# Shaping a minibinder against a cytochrome c

The surface this binder covers is a mostly helical stretch of a cytochrome c from Phaeovulum sp. It runs from charged and polar side chains, across a patch of valines and alanines, to a cysteine and its neighbors. The binder has 65 residues and meets it with two helices and the loop between them.

Target sequence: MLFAACFTALSATTVVAAPGGSAATAWFTEAQADQGQRTFVANCVACHGTSMYSIFRRYATAERYFNFISGSMPKHLPGSLPEPEYLGIVAFMLRTTGFPAGETALTSERVLLRQIHPADGLAK

Starting binder: MLSEEEYKKIMQSLEKRLSDVLEAMAKGTADPKKYPSPGNKSAAEYVRNVLLAMKLLEEIYKRDR

Co-folded model of the target and the binder:
């Protein structure tokens, strides 16, 4: 037990212990992030450029970001996009800031969105 | 998927926004508050971001083909 546990623990402890706990979970699919990239470019870049990536990282939770963009953006017609478009933007922001994609789609479930902390992403 | 029709519609909108802000700058009437966002401090920065949007949209359109 001790020797096997030491080898197993050594392997586990040599995994890069990225500080972002919520970045260890895949919250969105690659398809969602791809769709979100298209939505972001079409609706957001002219006003925000790519500075939104650093702004996104300042939000305490993905829930707060999702609530803001879905209720307030685009500025000239707030809330006008379908909900999957706003979720796609969140997925795109997560991917861009270093969160992994996976097999489970991001949803608007508030308990889940509240668990996601943009600052946990490893990208600059 | 981004269709040719969607691409043209969005690009035409971006081209109009670019034309409008360049005209305002040439007249000395560009108002940074008319082009507001946390990322835009000036009409020139707005121009840069419109051009970036056009570039990125074209890249997405090419990728999707």

Every structure here, and whether each change strengthens or weakens binding, comes from computation, with no measurement to confirm it. Each round makes its swaps on the best design so far and is compared with that design.

## Round 1: M1K, L52Y, A53I

Binder L52 and A53, in the second helix, both rest on target V45, while M1 grazes target R38. What happens when the pair grows and M1 becomes lysine?

Result: The variant is strongly disfavored by the calculation and has no reliable placement on the target. Crowding at V45 is plausible, but the three swaps cannot be separated.

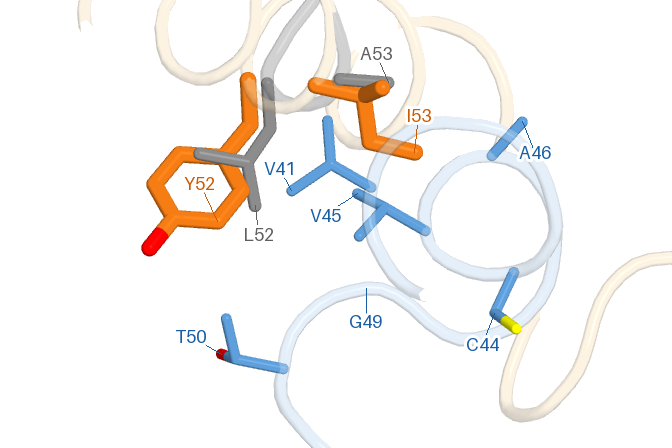
A53I and L52Y near target V45 and G49, with the variant overlaid on the earlier pose, old side chains in gray, new ones in orange and target residues in blue. These views use one predicted model apiece and draw its polar contacts as dashes; the discussion ignores those that don't recur across predictions.

## Round 2: D64R

D64, at the end of the binder's second helix, has no steady target contact. Does reversing its charge matter?

Result: Predicted binding is about the same, and the starting design stays. R64 only brushes target D34, while binder R63 loses its hydrogen bond to target Q37.

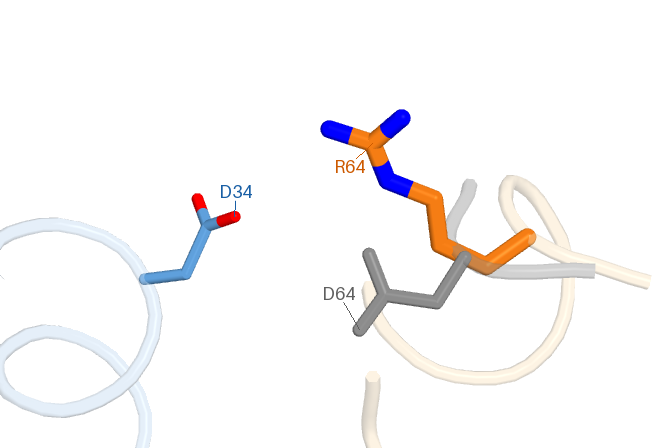
D64R beside target D34, with the old binder overlaid on the new pose.

## Round 3: L52F

Binder L52 sits against target V45. How does an aromatic ring fare there?

Result: It underperforms in silico, with no trustworthy pose. Phenylalanine is still hydrophobic, so its larger, flatter shape is the likely problem.

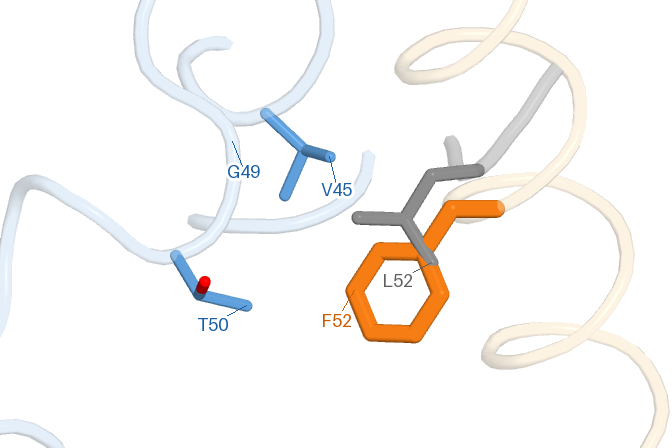
L52F with target V45, G49 and T50.

## Round 4: Y46L, N49M, V50Y

In the binder's second helix, Y46 and N49 lie against target A46, and V50 just reaches it. What comes of replacing all three?

Result: The variant is predicted to bind far more weakly, and its position is uncertain. A small alanine may demand closely fitted neighbors, though no single swap can be blamed.

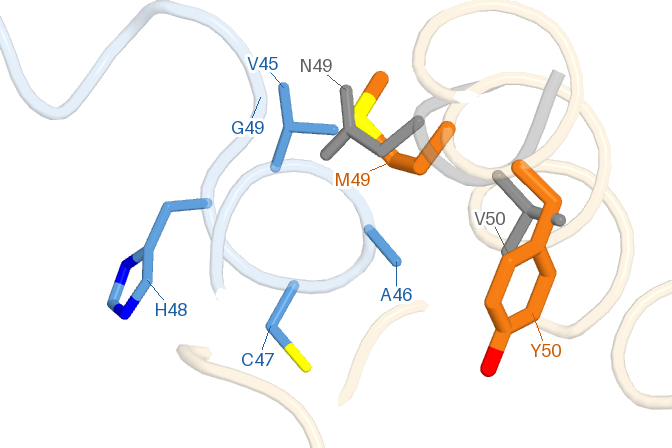
N49M and V50Y alongside target V45 through G49.

## Round 5: I10W, N49S, R63Q

I10, in the binder's first helix, contacts target A42. Binder N49 contacts target A46, and R63 hydrogen-bonds to target Q37. What does this mix of larger and smaller side chains do?

Result: The calculation finds little difference, and nothing is kept. W10 and S49 hold the same partners, but Q63 has none. Binder N40 loses its bond to the target A46 backbone, and I60 leaves target Q37. Gains and losses could be masking each other.

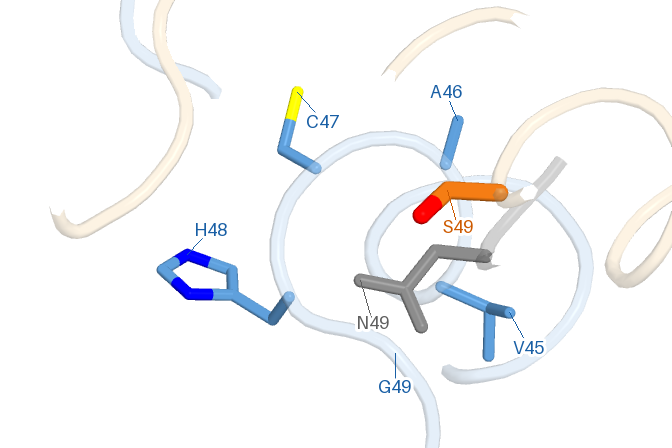
N49S near target A46 and G49.

## Round 6: L57R

L57, in the binder's second helix, leans on target V41. What if it becomes arginine?

Result: The swap is expected to hurt, and no dependable pose emerges. A positive charge probably suits neither the greasy valine nor nearby target R38.

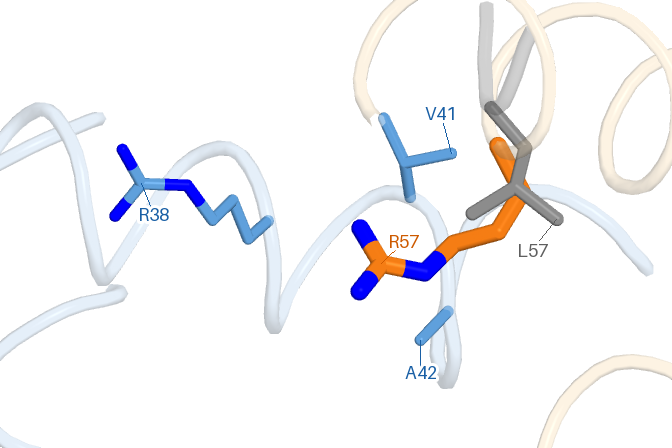
L57R with target R38, V41 and A42.

## Round 7: L52I

Isoleucine matches leucine in size but branches closer to the backbone. How does it compare at binder L52, against target V45?

Result: The two are computed to be about equal, so leucine stays. I52 still contacts V45, suggesting that a medium aliphatic side chain matters more than its branching.

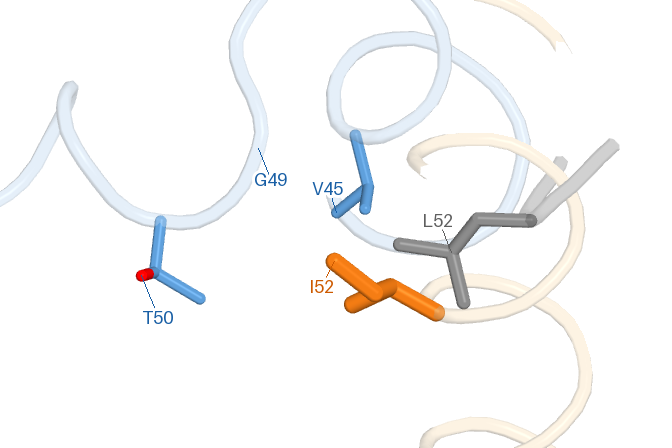
L52I with target V45, G49 and T50.

## Round 8: P36M

Binder P36, in the connecting loop, skims target C47 and K75. What does a flexible methionine do here?

Result: Predicted binding hardly moves, and proline remains. M36 only grazes K75, so the position appears peripheral.

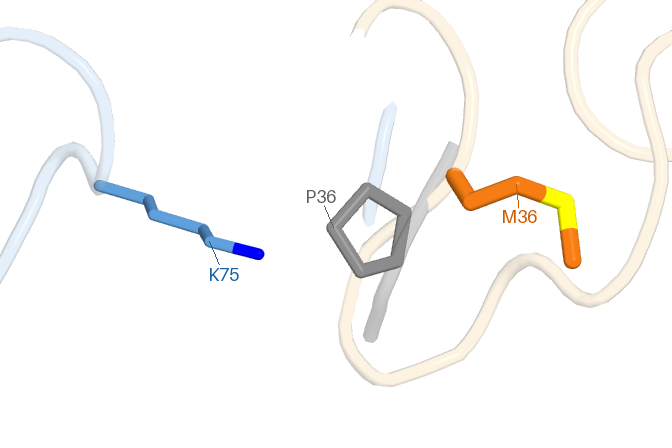
P36M near target K75.

## Round 9: G39W

Binder G39, in the same loop, lightly touches target C47, H48 and S51. What follows when the smallest residue becomes the largest?

Result: The swap is favored by the calculation, and W39 joins the best design so far. It makes no steady target contact in this model, so the contacts leave the gain unexplained.

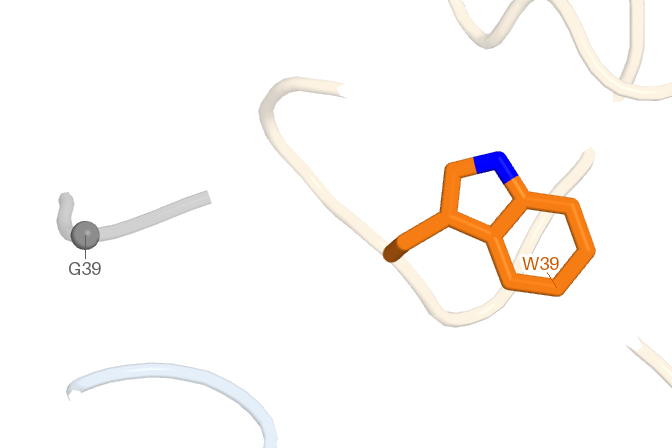
G39W, with the old binder overlaid on the new pose and no target residue close enough to be drawn.

## Round 10: L57K

Binder L57 still rests on target V41. How does lysine, slimmer than arginine, fare?

Result: It is computed to be strongly unfavorable, without a credible pose. Both positive replacements lose ground, suggesting that this spot prefers a nonpolar side chain.

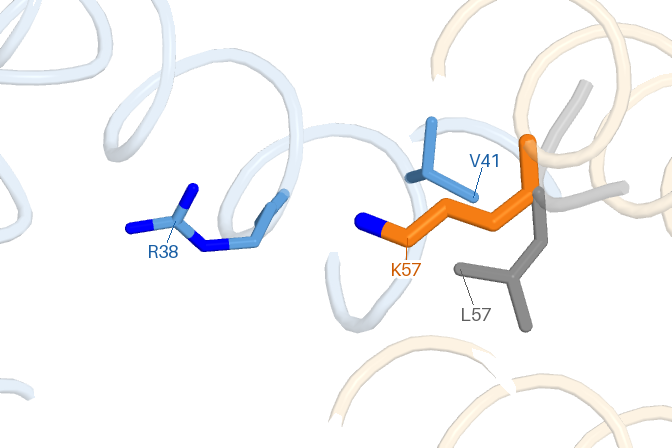
L57K with target R38 and V41.

## Round 11: E6M, L52I, L56T

Binder E6, in the first helix, grazes target R38. In the second helix, L52 contacts target V45, and L56 spans V41 and V45. What do these swaps do together?

Result: The variant underperforms badly in silico and cannot be placed with confidence. L52I was neutral alone, so suspicion falls on the other two. Threonine may cover the valines poorly, and methionine removes a negative charge near R38.

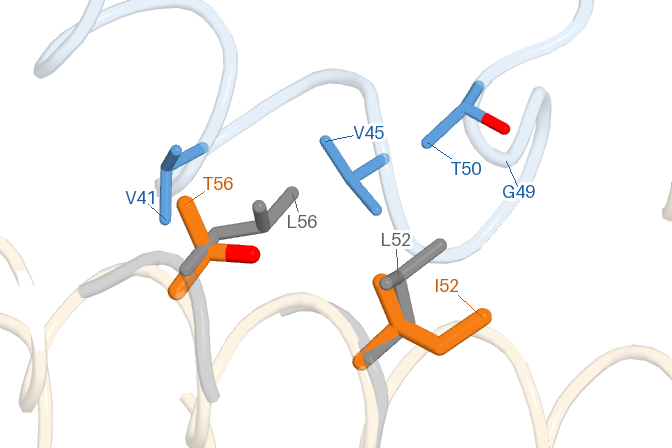
L56T and L52I with target V41, V45, G49 and T50.

## Round 12: N40P, E45G, I60F

Binder N40, in the loop, and E45, in the second helix, have no steady target contacts at this stage. Farther along that helix, I60 lies against target Q37, R38 and V41. What do proline, glycine and phenylalanine bring?

Result: The variant is predicted to bind more tightly, and all three carry forward. P40 meets target C47, F60 covers target D34, Q37 and R38, and G45 has no steady partner.

Elsewhere, binder E6 settles against target R38, the M1 backbone bonds to target D34, and R17 bonds to the target A42 backbone, while L56 leaves target V41. The binder seems to reseat, and no one swap can take the credit.

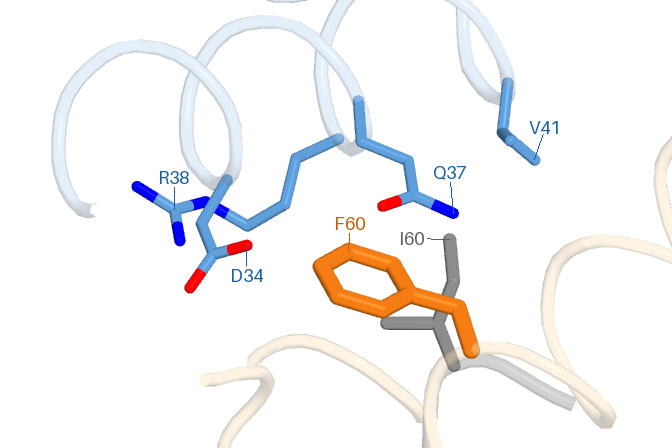
I60F with target D34, Q37, R38 and V41.

## Round 13: S37P, L52A, R63Q

Binder S37, in the loop, now has no steady partner, and L52 contacts target V45 and G49. Binder R63 forms a salt bridge with target D34 and a hydrogen bond with Q37, close to the like charge of R95. What if all three change?

Result: The combination is expected to hurt greatly, and its pose is unreliable. Lost hydrophobic bulk, a lost salt bridge or a stiffer loop could each contribute.

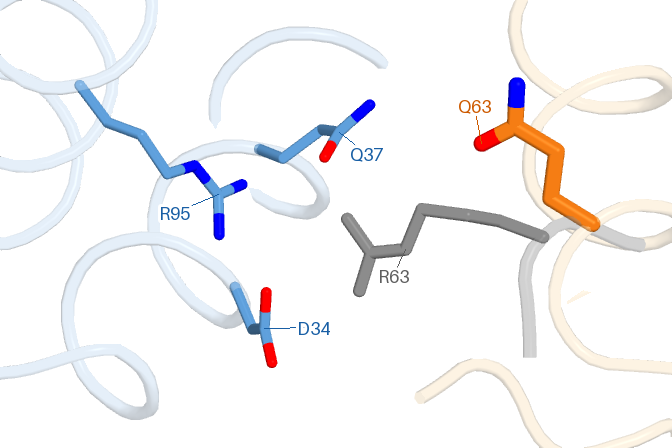
R63Q with target D34, Q37 and R95.

## Round 14: L52A

What does trimming binder L52, against target V45 and G49, do by itself?

Result: This swap alone is heavily disfavored by the calculation, with no convincing pose. Alanine is probably too short to cover V45, which could suffice to explain the previous round.

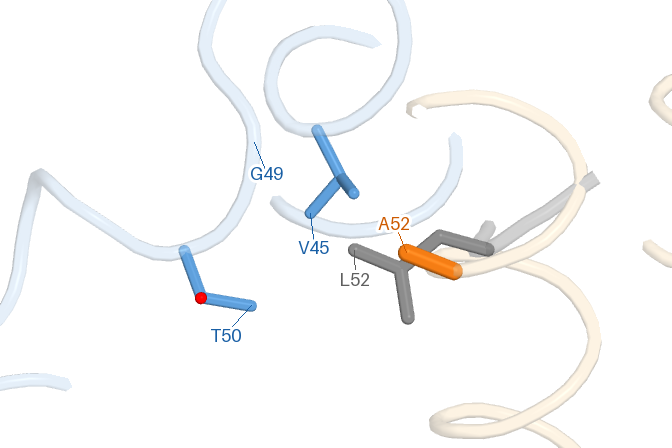
L52A with target V45, G49 and T50.

## Round 15: I10W, L52K, R63F

Binder I10 touches target A42, L52 covers target V45 and G49, and R63 bonds to target D34 and Q37. How do two rings and a lysine fare?

Result: Predicted binding is much weaker, and the placement is doubtful. A charge against V45 and the loss of the salt bridge are both plausible causes, but neither is isolated.

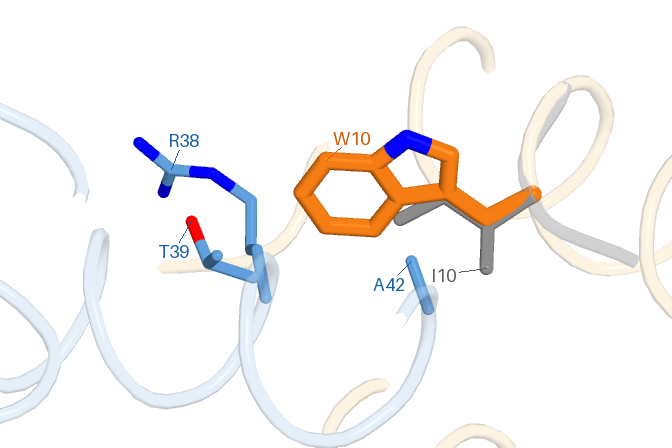
I10W near target R38, T39 and A42, with the variant overlaid on the earlier pose.

## Round 16: Q12S, A53G, F60Q

Q12, in the binder's first helix, has no steady partner. Binder A53 contacts target V45, and F60 covers target D34, Q37 and R38. What happens when each gets smaller?

Result: The variant outperforms in silico and becomes the best design so far. Q60 hydrogen-bonds to the target D34 backbone and rests on R38, G53 skims target V41 and V45, and S12 remains without a partner.

Binder L14, N49 and V50 gain contacts with target V41, G49 and A46, respectively. The M1 and R17 hydrogen bonds disappear, as does a contact W39 had formed with target H48. Glutamine may suit this polar end, and glycine may allow a closer approach, but their shares are unknown.

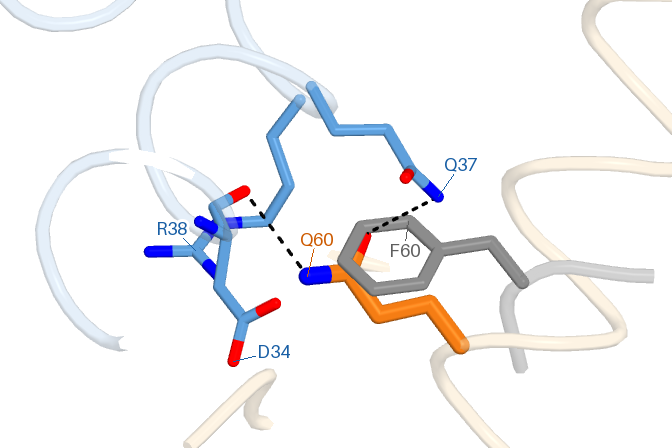
F60Q with target D34, Q37 and R38.

## Round 17: I10Y

Binder I10 sits on target A42. What does tyrosine do in its place?

Result: The swap is computed to be highly unfavorable. Y10 still touches A42 and binder W39 gains target S51, but binder E6 loses its packing and salt bridge with target R38. That disruption may be the cost. Bulk alone is a doubtful explanation, since the round 5 variant tolerated tryptophan here.

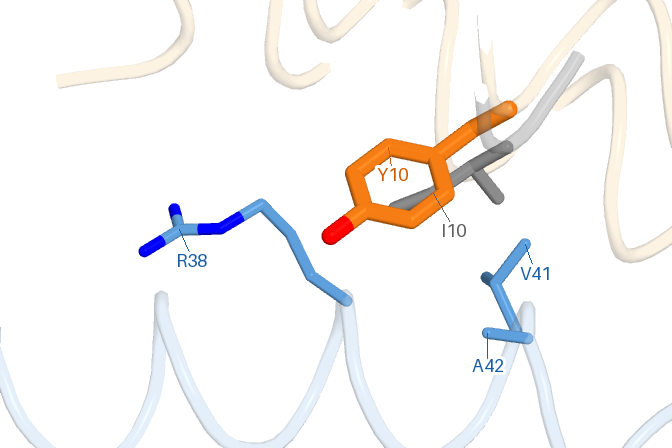
I10Y with target R38, V41 and A42.

## Round 18: Q60N

Binder Q60 bonds to the target D34 backbone and leans on R38. Does it matter if the amide sits one carbon closer to the helix?

Result: The variant is predicted to bind more weakly. N60 only brushes D34, Q37 and R38, and binder E6 no longer packs against R38. Reach seems to matter, since isoleucine and phenylalanine also made firm contacts from here.

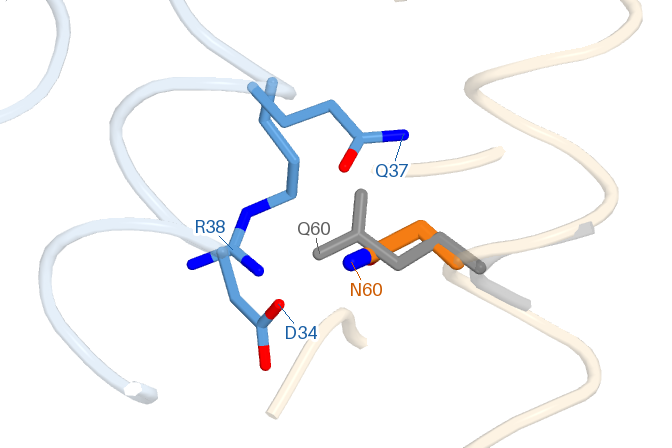
Q60N with target D34, Q37 and R38.

## Round 19: L2Q

L2, near the binder's N-terminus, lies against target R38. How does a polar side chain compare?

Result: The swap is expected to help and is kept. Q2 still contacts R38, while binder W39 gains a hydrogen bond to target S51 and packs against I55. Glutamine may be a better neighbor for a charged arginine, though the distant changes have no evident cause.

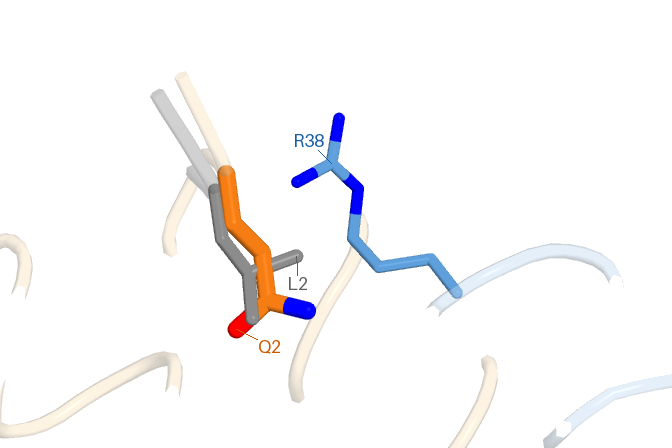
L2Q beside target R38.

## The resulting design

The round 19 variant is the best overall, carrying L2Q, Q12S, G39W, N40P, E45G, A53G and I60Q. It is predicted to bind far more tightly than the starting design, with a confidently modelled interface.

Final binder: MQSEEEYKKIMSSLEKRLSDVLEAMAKGTADPKKYPSPWPKSAAGYVRNVLLGMKLLEEQYKRDR

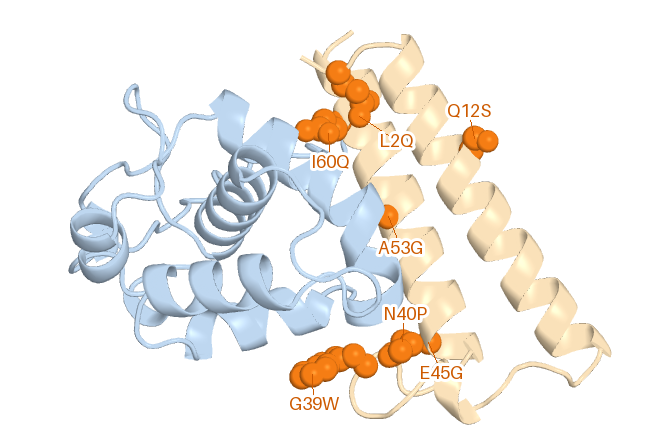
The final complex, with the target in pale blue, the binder in pale orange and side chains that differ from the start as orange spheres.

## What this target wants

At the center, the predictions favor close nonpolar cover for target V41, A42, V45 and A46. Binder position 52 does best with leucine or isoleucine against V45. Binder L14 and L56 cover V41, I10 meets A42, and Y46, N49 and V50 surround A46, with R17 and N49 adding hydrogen bonds to the target backbone. Leucine also beats both charged alternatives at binder position 57, although it has no steady contact in the final model.

At the charged end, the favored arrangement has polar side chains with enough reach: binder Q2 and E6 at target R38, and binder Q60 and R63 at target D34. In the loop, it has binder P40 against target C47 and W39 against target S51 and I55.

The calculations argue against alanine or phenylalanine at binder position 52, a positive charge at 57, tyrosine at 10 and shortening Q60 to asparagine.